Mutations in a minibinder directed at a replication initiation protein

The target was a replication initiation protein from Aliivibrio finisterrensis.

Target sequence: MKFEEAAKLTSPFSYRLYQWFNEAKNLNSSKENGTIKVSLDLEWMKKQSGLEGKYERWDVFKAKVINPAVEQINAKTDISVIWKPVKNGRKVDAIQFNYVLEKDESCMKPLRPRLFRRPKVLKGSHEEGVWMRKNLALLLEYEVQLKQYDNKEKLTLADLRKIADYASICDKITEDRVRNEIALRTKKL

Starting binder sequence: QRRRERRAERRARLFLELFDDAELRRQARELLRQGISSDESVRLRVDGEVFQVPGARYFAEALLAQ

Backbone model:
Amino acid sequence: MKFEEAAKLTSPFSYRLYQWFNEAKNLNSSKENGTIKVSLDLEWMKKQSGLEGKYERWDVFKAKVINPAVEQINAKTDISVIWKPVKNGRKVDAIQFNYVLEKDESCMKPLRPRLFRRPKVLKGSHEEGVWMRKNLALLLEYEVQLKQYDNKEKLTLADLRKIADYASICDKITEDRVRNEIALRTKKL
Amino acid sequence: QRRRERRAERRARLFLELFDDAELRRQARELLRQGISSDESVRLRVDGEVFQVPGARYFAEALLAQ
């Protein structure tokens, strides 16, 4: 457990939840996707936290205990977490937590980068070229990250076309590679 | 600022793994249409639960970038 991160938590429950997430990570550390999933029984969590017999209504327990703790963990620690209630009939009796640590981000499937919007500048201008090179760099990095994650993952045709267009002003080798791949994927025979 | 963008991206990924992505994208488009700021928190209703999502503009943009 990282002492410096835990010291930022002001709720006793958020501190315990952070400890449980770190303990569960150690038991599941072999997963390659970086996302850890754990289900914790409500009564078990209450017993461990001195909350037996308190907040018996789910909406109160959620509002007063779970939501504040999750908010603190997300705001103040190296863990990003979301949760979903687990129901047994009409009753919520457990919570499934899905979480990831910042340092394990490289094991997650990469997200497509947010591209810069086209500027309102003259076509062929220096400013347009800067924008094209910035987006090219983002998409090429994304392509590398996809291949490192799973070499069967491929860019979409739409993103390949964007790479070809952006590379046309600065990187002929990349443009030719990508246009050839587009041709191969769209070839029928 | 860059850390907030990265945390919003992680949060978007976790939501997409747990919830229906068509509904999340629909809500993301609506948030951006409303002009939500990058610092604003919003209440997001998914699967009958309400979640407080900080950095709502970054979060919505991350969902739509998928």
């Amino acid at each position: 457990m990282k002492f410096e991160e835990a010291a930022k938590l002001t709720s006793p429950f958020s501190y315990r939840l952070y400890q449980w997430f770190n303990e569960a990570k150690n038991l599941n550390s072999s997963k390659e996707n970086g996302t850890i999933k754990v289900s914790l029984d409500l009564e078990w969590m209450k017993k461990q936290s001195g909350l037996e017999g308190k907040y018996e209504r789910w909406d109160v327990f959620k509002a007063k205990v779970i939501n504040p703790a999750v908010e603190q963990i997300n705001a103040k620690t190296d863990i990003s977490v979301i949760w979903k209630p687990v129901k047994n009939g009409r009753k919520v009796d457990a919570i499934q937590f899905n979480y990831v640590l910042e340092k394990d981000e490289s094991c997650m499937k990469p997200l497509r980068p947010r591209l810069f919007r086209r500027p309102k500048v003259l076509k062929g201008s220096h400013e347009e070229g800067v924008w094209m090179r910035k987006n090219l760099a983002l998409l090429l990095e994304y392509e590398v990250q996809l291949k490192q994650y799973d070499n069967k993952e491929k860019l979409t045709l739409a993103d390949l076309r964007k790479i070809a267009d952006y590379a046309s002003i600065c990187d002929k080798i990349t443009e030719d590679r990508v246009r050839n791949e587009i041709a191969l994927r769209t070839k029928k025979l | 600022q860059r850390r907030r963008e990265r945390r919003a991206e992680r949060r978007a990924r976790l939501f997409l793994e747990l919830f229906d992505d068509a509904e999340l994208r629909r809500q993301a488009r609506e948030l951006l249409r409303q002009g939500i700021s990058s610092d604003e928190s919003v209440r997001l209703r998914v699967d009958g639960e309400v979640f407080q999502v900080p950095g709502a503009r970054y979060f919505a943009e991350a969902l739509l970038a998928q």

All structures, and all judgments of whether a mutation strengthened, weakened or maintained binding, came from computation rather than measurement.

The first design, E49M/E61I, came out far behind the starting binder, the initial baseline, in the prediction. Glu49, in the binder's second strand, had formed a salt bridge with target Lys62 and rested against Pro85, while Glu61, in its third helix, had paired with target Arg114. Hydrophobic side chains can make neither ion pair, a plausible cause, but the variant could not be placed reliably and the two effects could not be separated.

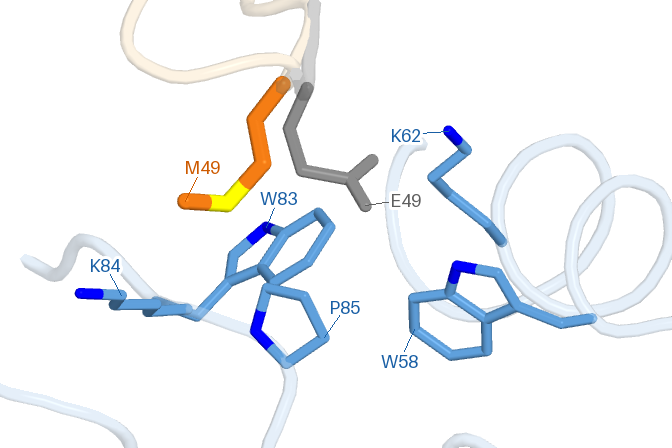
E49M laid onto the baseline pose near target Trp58, Lys62 and Pro85, with the old side chain gray, the new one orange and target residues blue. These views use one predicted model apiece and draw its polar contacts as dashes; the text follows the consensus of the predictions, so the two can differ.

With E49R, the modelled interface deteriorated sharply. Arginine reversed the charge that had complemented target Lys62, probably turning attraction into repulsion, although no dependable pose emerged to confirm this.

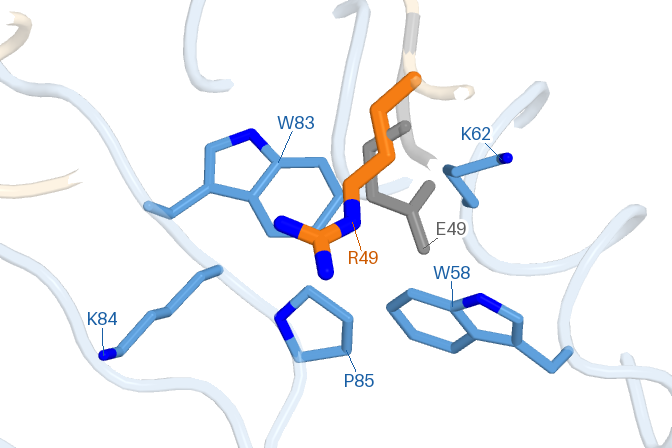
E49R with target Trp58, Lys62, Trp83, Lys84 and Pro85.

The predicted effect of Q52T was neutral, and the baseline was kept. Gln52, also in the binder's second strand, had no consistent target contact, whereas threonine hydrogen-bonded to target Glu71. Binder Arg10 also reached target Val100, and Arg11 bonded to the backbone of target Asn74. Exposed hydrogen bonds often do little more than replace bonds to water, which may explain the absence of a gain.

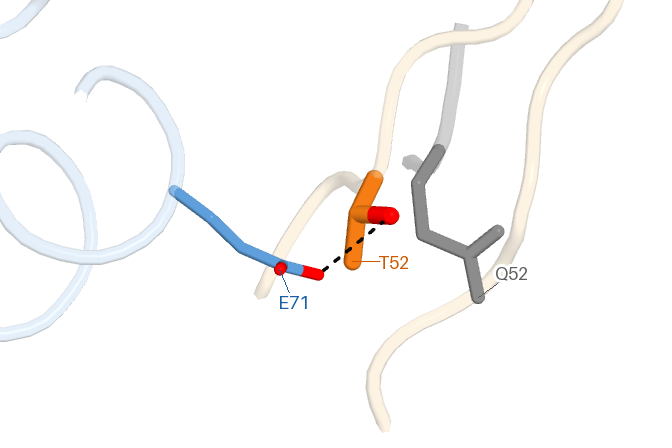
Q52T with target Glu71.

Q66R came out level with the baseline in the prediction and was not adopted. At the binder's C-terminus, arginine lay against target Leu111 just as glutamine had. The salt bridge from binder Glu61 to target Arg114 disappeared, suggesting that this pair was dispensable.

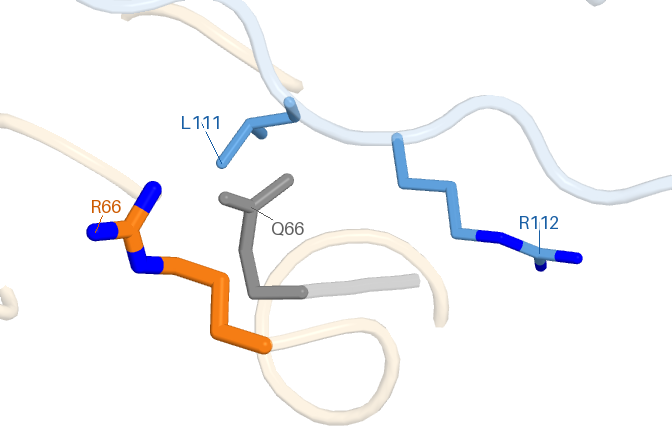
Q66R with target Leu111 and Arg112.

L14E was expected to hurt binding severely. Leu14, on the binder's first helix, had nestled against target Ser80, Val81, Ile82, Asn98 and Tyr99, a largely uncharged stretch of strand surface. The variant had no trustworthy pose, but a carboxylate there would presumably lose both its water and the leucine's hydrophobic packing, without a countercharge to compensate.

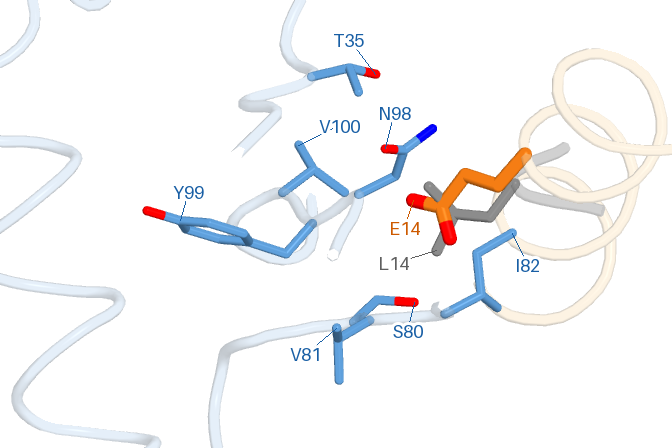
L14E with target residues including Ser80, Val81, Ile82, Asn98 and Tyr99.

R3I/R11W, both in the first helix, came out behind in the prediction. Binder Arg3 had formed a salt bridge with target Glu102, whereas isoleucine only grazed Leu111. Binder Arg11 had scarcely reached target Asn74, and tryptophan settled against Asn74, Ser80 and Ile82. The binder shifted, however, and its Arg7 and Arg13 lost hydrogen bonds to the backbones of target Asn74 and Lys109, respectively. The lost charge, the added bulk or both could have been responsible.

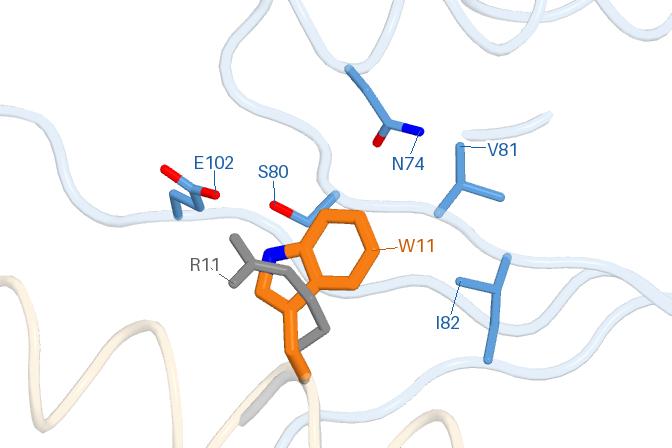
R11W with target Asn74, Ser80 and Ile82, the old binder laid onto the new pose.

The predicted effect of E49I was negative. Isoleucine suits a strand and might have preserved the contact with target Pro85, but it could not pair with Lys62. The placement of this variant was uncertain, so that explanation remained an inference.

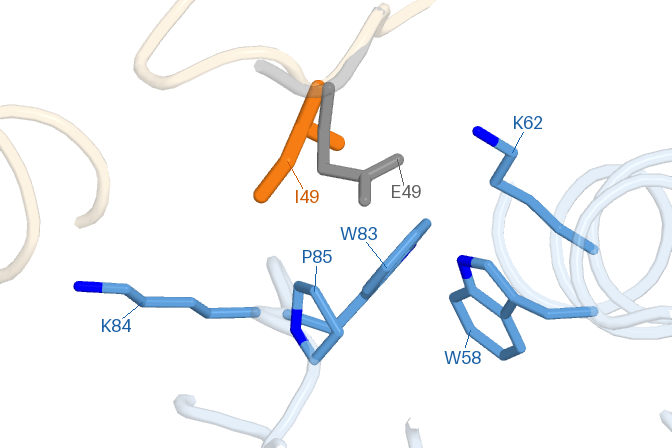
E49I laid onto the baseline pose beside target Lys62, Trp83 and Pro85.

E49M alone was also expected to hurt, though less than E49M/E61I, hinting that E61I had added to that setback. Again no reliable pose was obtained. Flexible methionine, branched isoleucine and cationic arginine had all fallen short of glutamate, which pointed to a need for negative charge opposite target Lys62.

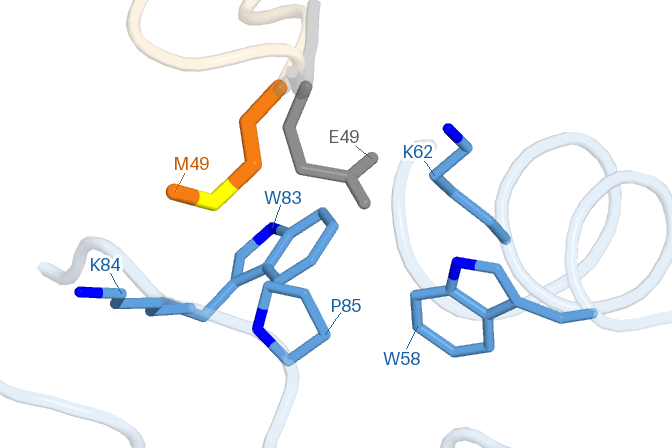
E49M laid onto the baseline pose beside target Trp58, Lys62 and Pro85.

With F15W, the modelled interface neither improved nor deteriorated, and the baseline stood. Both aromatic side chains leaned from the binder's first helix onto target Ile82. The pose moved, bringing binder Leu14 against target Thr35 and Val100, while Arg10 lost its salt bridge to target Glu105 and Arg13 its contacts with target Met108 and Lys109. These gains and losses may have cancelled.

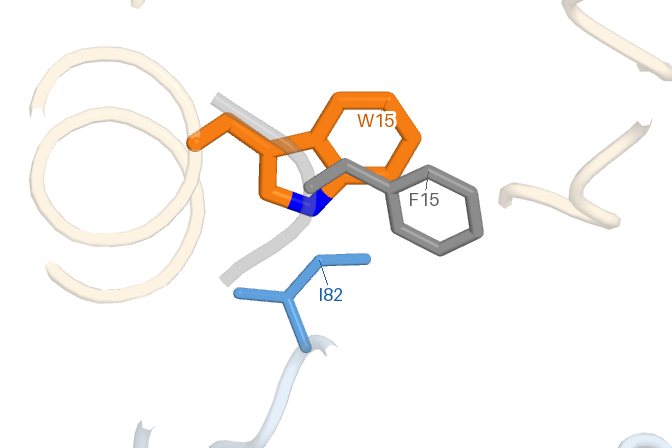
F15W with target Ile82.

R11T/D47E came out ahead in the prediction and became the baseline. In the first helix, the smaller Thr11 brushed target Asn74, Ser80 and Ile82, where arginine had brushed only Asn74. In a binder loop, Glu47 retained the aspartate's salt bridge to target Lys84 with a longer side chain. The binder's arginines also rearranged: Arg3 gained a salt bridge to target Glu5, Arg3 and Arg7 approached the like-charged target Lys8, and Arg7 and Arg10 lost their pairing with target Glu102. These mixed changes did not clearly explain the gain, and neither mutation was tested alone.

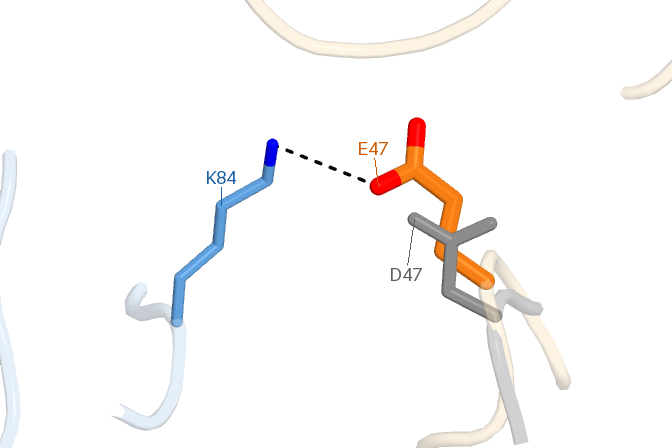
D47E with target Lys84.

On this new baseline, the modelled interface deteriorated with R13W/P54H. Arg13, in the binder's first helix, had paired with target Glu105, bonded to the Lys109 backbone and lain against Met108 and Leu111. Tryptophan kept only Met108 and turned toward Asn33 and Thr35. In the second strand, Pro54 had rested on target Asn74 and Ala75, whereas histidine hydrogen-bonded to Glu71. The new contacts apparently did not repay the lost ones, though the cost could not be assigned to either mutation.

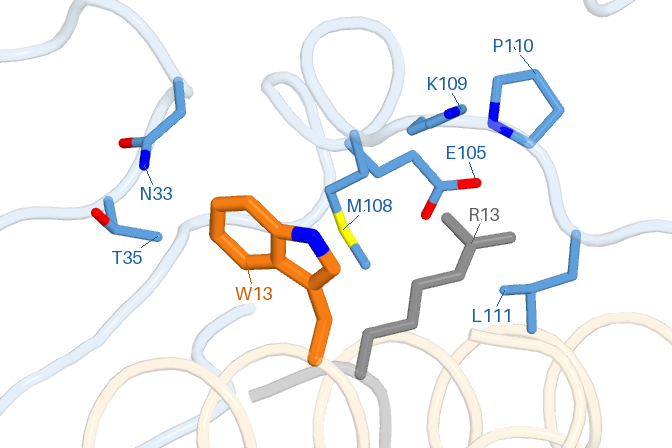
R13W with target residues including Asn33, Thr35, Glu105, Met108, Lys109 and Leu111.

The predicted effect of E5K/L14P, both in the first helix, was strongly negative. Binder Glu5 had no lasting contact in this baseline, and lysine only skimmed target Glu141 and Gln145 in a shifted pose. Pro14 gave up the leucine's packing against target Ser80, Val81, Ile82, Val100 and Met108 for contacts with Thr35 and Asn98. Proline is short and disrupts helices, so L14P was the likelier cause, in keeping with L14E, but it was not isolated.

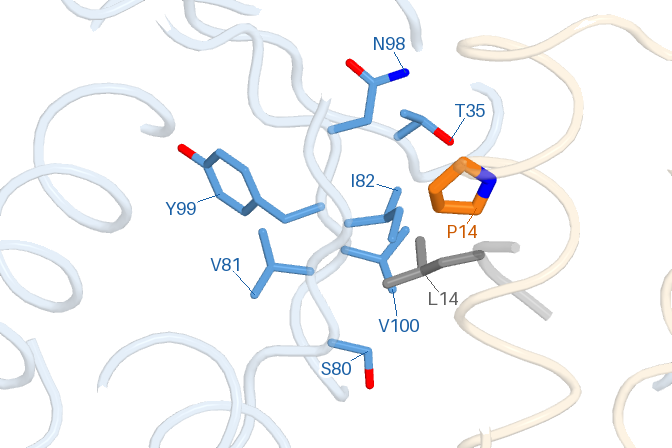
L14P with target residues including Thr35, Ser80, Val81, Ile82, Asn98 and Val100.

F19L was expected to hurt. Phe19, in the loop after the binder's first helix, had lain against target Lys84, while leucine contacted Ile82 instead. An aromatic ring offers a broad face to a lysine's aliphatic chain and can attract its charge, so the smaller, nonaromatic leucine may have been a poorer partner for this surface.

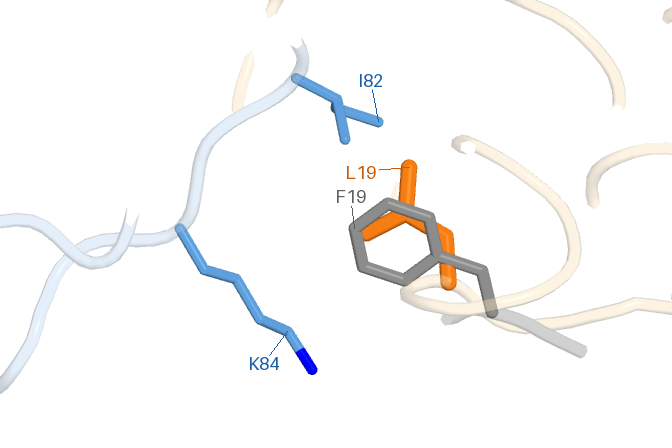
F19L with target Ile82 and Lys84.

E9Y/E47V came out far behind in the prediction. Glu9, in the binder's first helix, had touched target Leu111 while sitting near the like-charged Glu105, and Glu47 had paired with target Lys84. Tyrosine would remove that repulsion but add bulk, and valine would remove the salt bridge and expose a hydrophobic group on a loop. Without a credible pose, the size of the loss went unexplained.

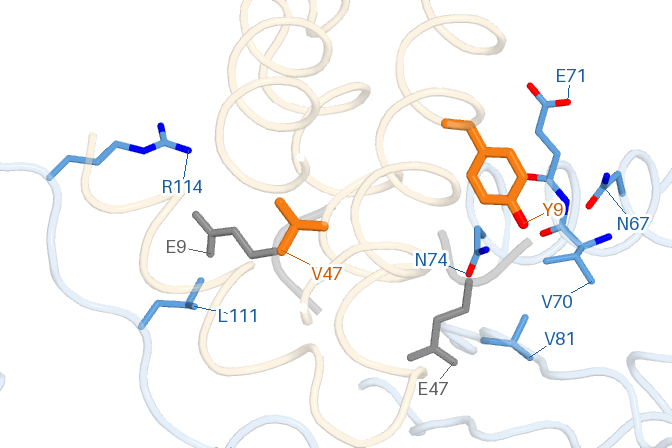
E9Y/E47V laid onto the baseline pose, with target residues including Glu71, Asn74, Leu111 and Arg114.

For R10Q/Q52E, the predicted effect was negative. In the first helix, Gln10 kept the arginine's hydrogen bond to target Ser80 and its contact with Val100, but lost the packing on Glu102 and Glu105 and the salt bridge to the latter. Gln52, which in this baseline lay against target Asn67 and Glu71, became a glutamate that hardly reached Glu71, and the pose shifted. Both mutations made the binder more negative beside target glutamates, so either may have contributed.

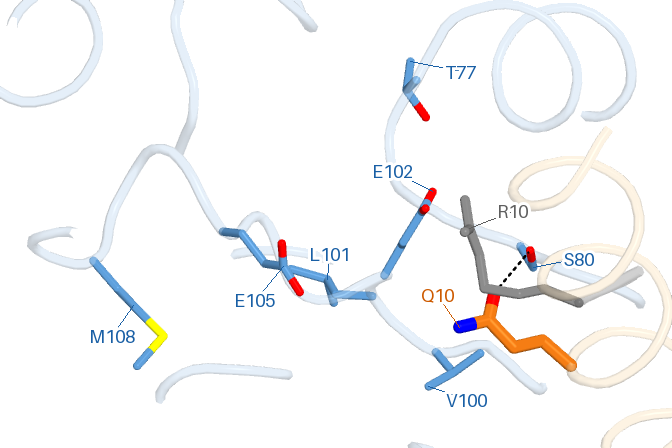
R10Q with target residues including Ser80, Val100, Glu102 and Glu105.

With L18Q, the modelled interface improved, and the mutation was carried forward. Leu18, at the end of the binder's first helix, had packed against target Ile82 and Lys84. Glutamine preserved both contacts and added hydrogen bonds to the backbone of target Trp83 and to Asn98. Its amide probably satisfied polar groups that leucine could only cover. Binder Leu16 and Phe19 gained contacts with target Leu111 and Ile82, respectively, while Glu17 lost its hydrogen bond to target Thr35 and Glu47 its salt bridge to target Lys84.

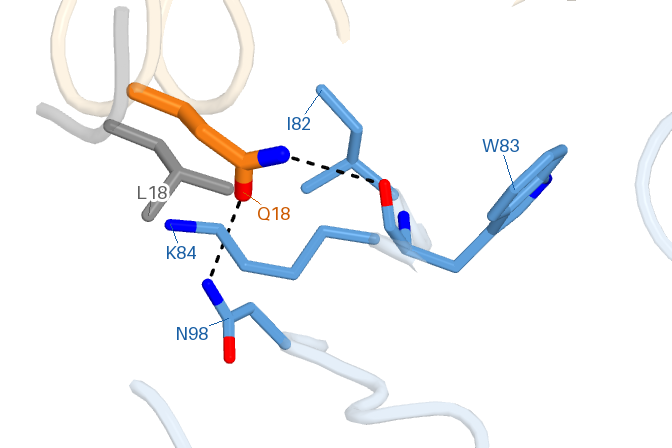
L18Q with target Ile82, Trp83, Lys84 and Asn98.

The best design overall carried R11T/L18Q/D47E. It came out far ahead of the starting binder in the prediction, and its interface was modelled with confidence.

Final binder sequence: QRRRERRAERTARLFLEQFDDAELRRQARELLRQGISSDESVRLRVEGEVFQVPGARYFAEALLAQ

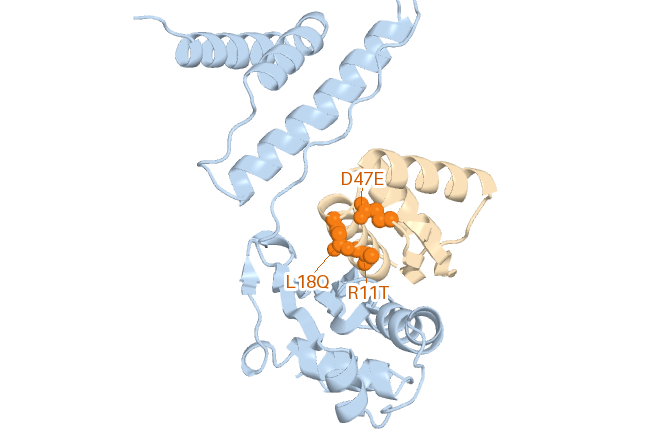
The final complex, with the target pale blue, the binder pale orange and the side chains changed by R11T/L18Q/D47E shown as orange spheres.

Overall, the predictions favored a binder that met this target with its first helix and second strand. On the helix, they favored hydrophobic leucine at position 14 against target Ser80, Val81 and Ile82, an aromatic residue at 15 against Ile82, and glutamine at 18 to bond with the Trp83 backbone and Asn98. Just beyond it, phenylalanine was preferred to leucine at 19. On the strand, position 49 needed a negative charge: the final Glu49 paired with target Lys62, hydrogen-bonded to Trp58 and lay against Trp83 and Pro85. Evidence from paired mutations more tentatively supported arginines at binder positions 3, 10 and 13, near target Glu102, Glu105 and Met108, together with threonine at 11 and glutamate at 47.

The predictions disfavored hydrophobic or positive residues at binder position 49, an acid at 14 and, less certainly, proline at 14 or an acid at 52 facing target Glu71. The substitutions F15W, Q52T and Q66R were tolerated without predicted benefit, and an added contact was no guarantee of improvement.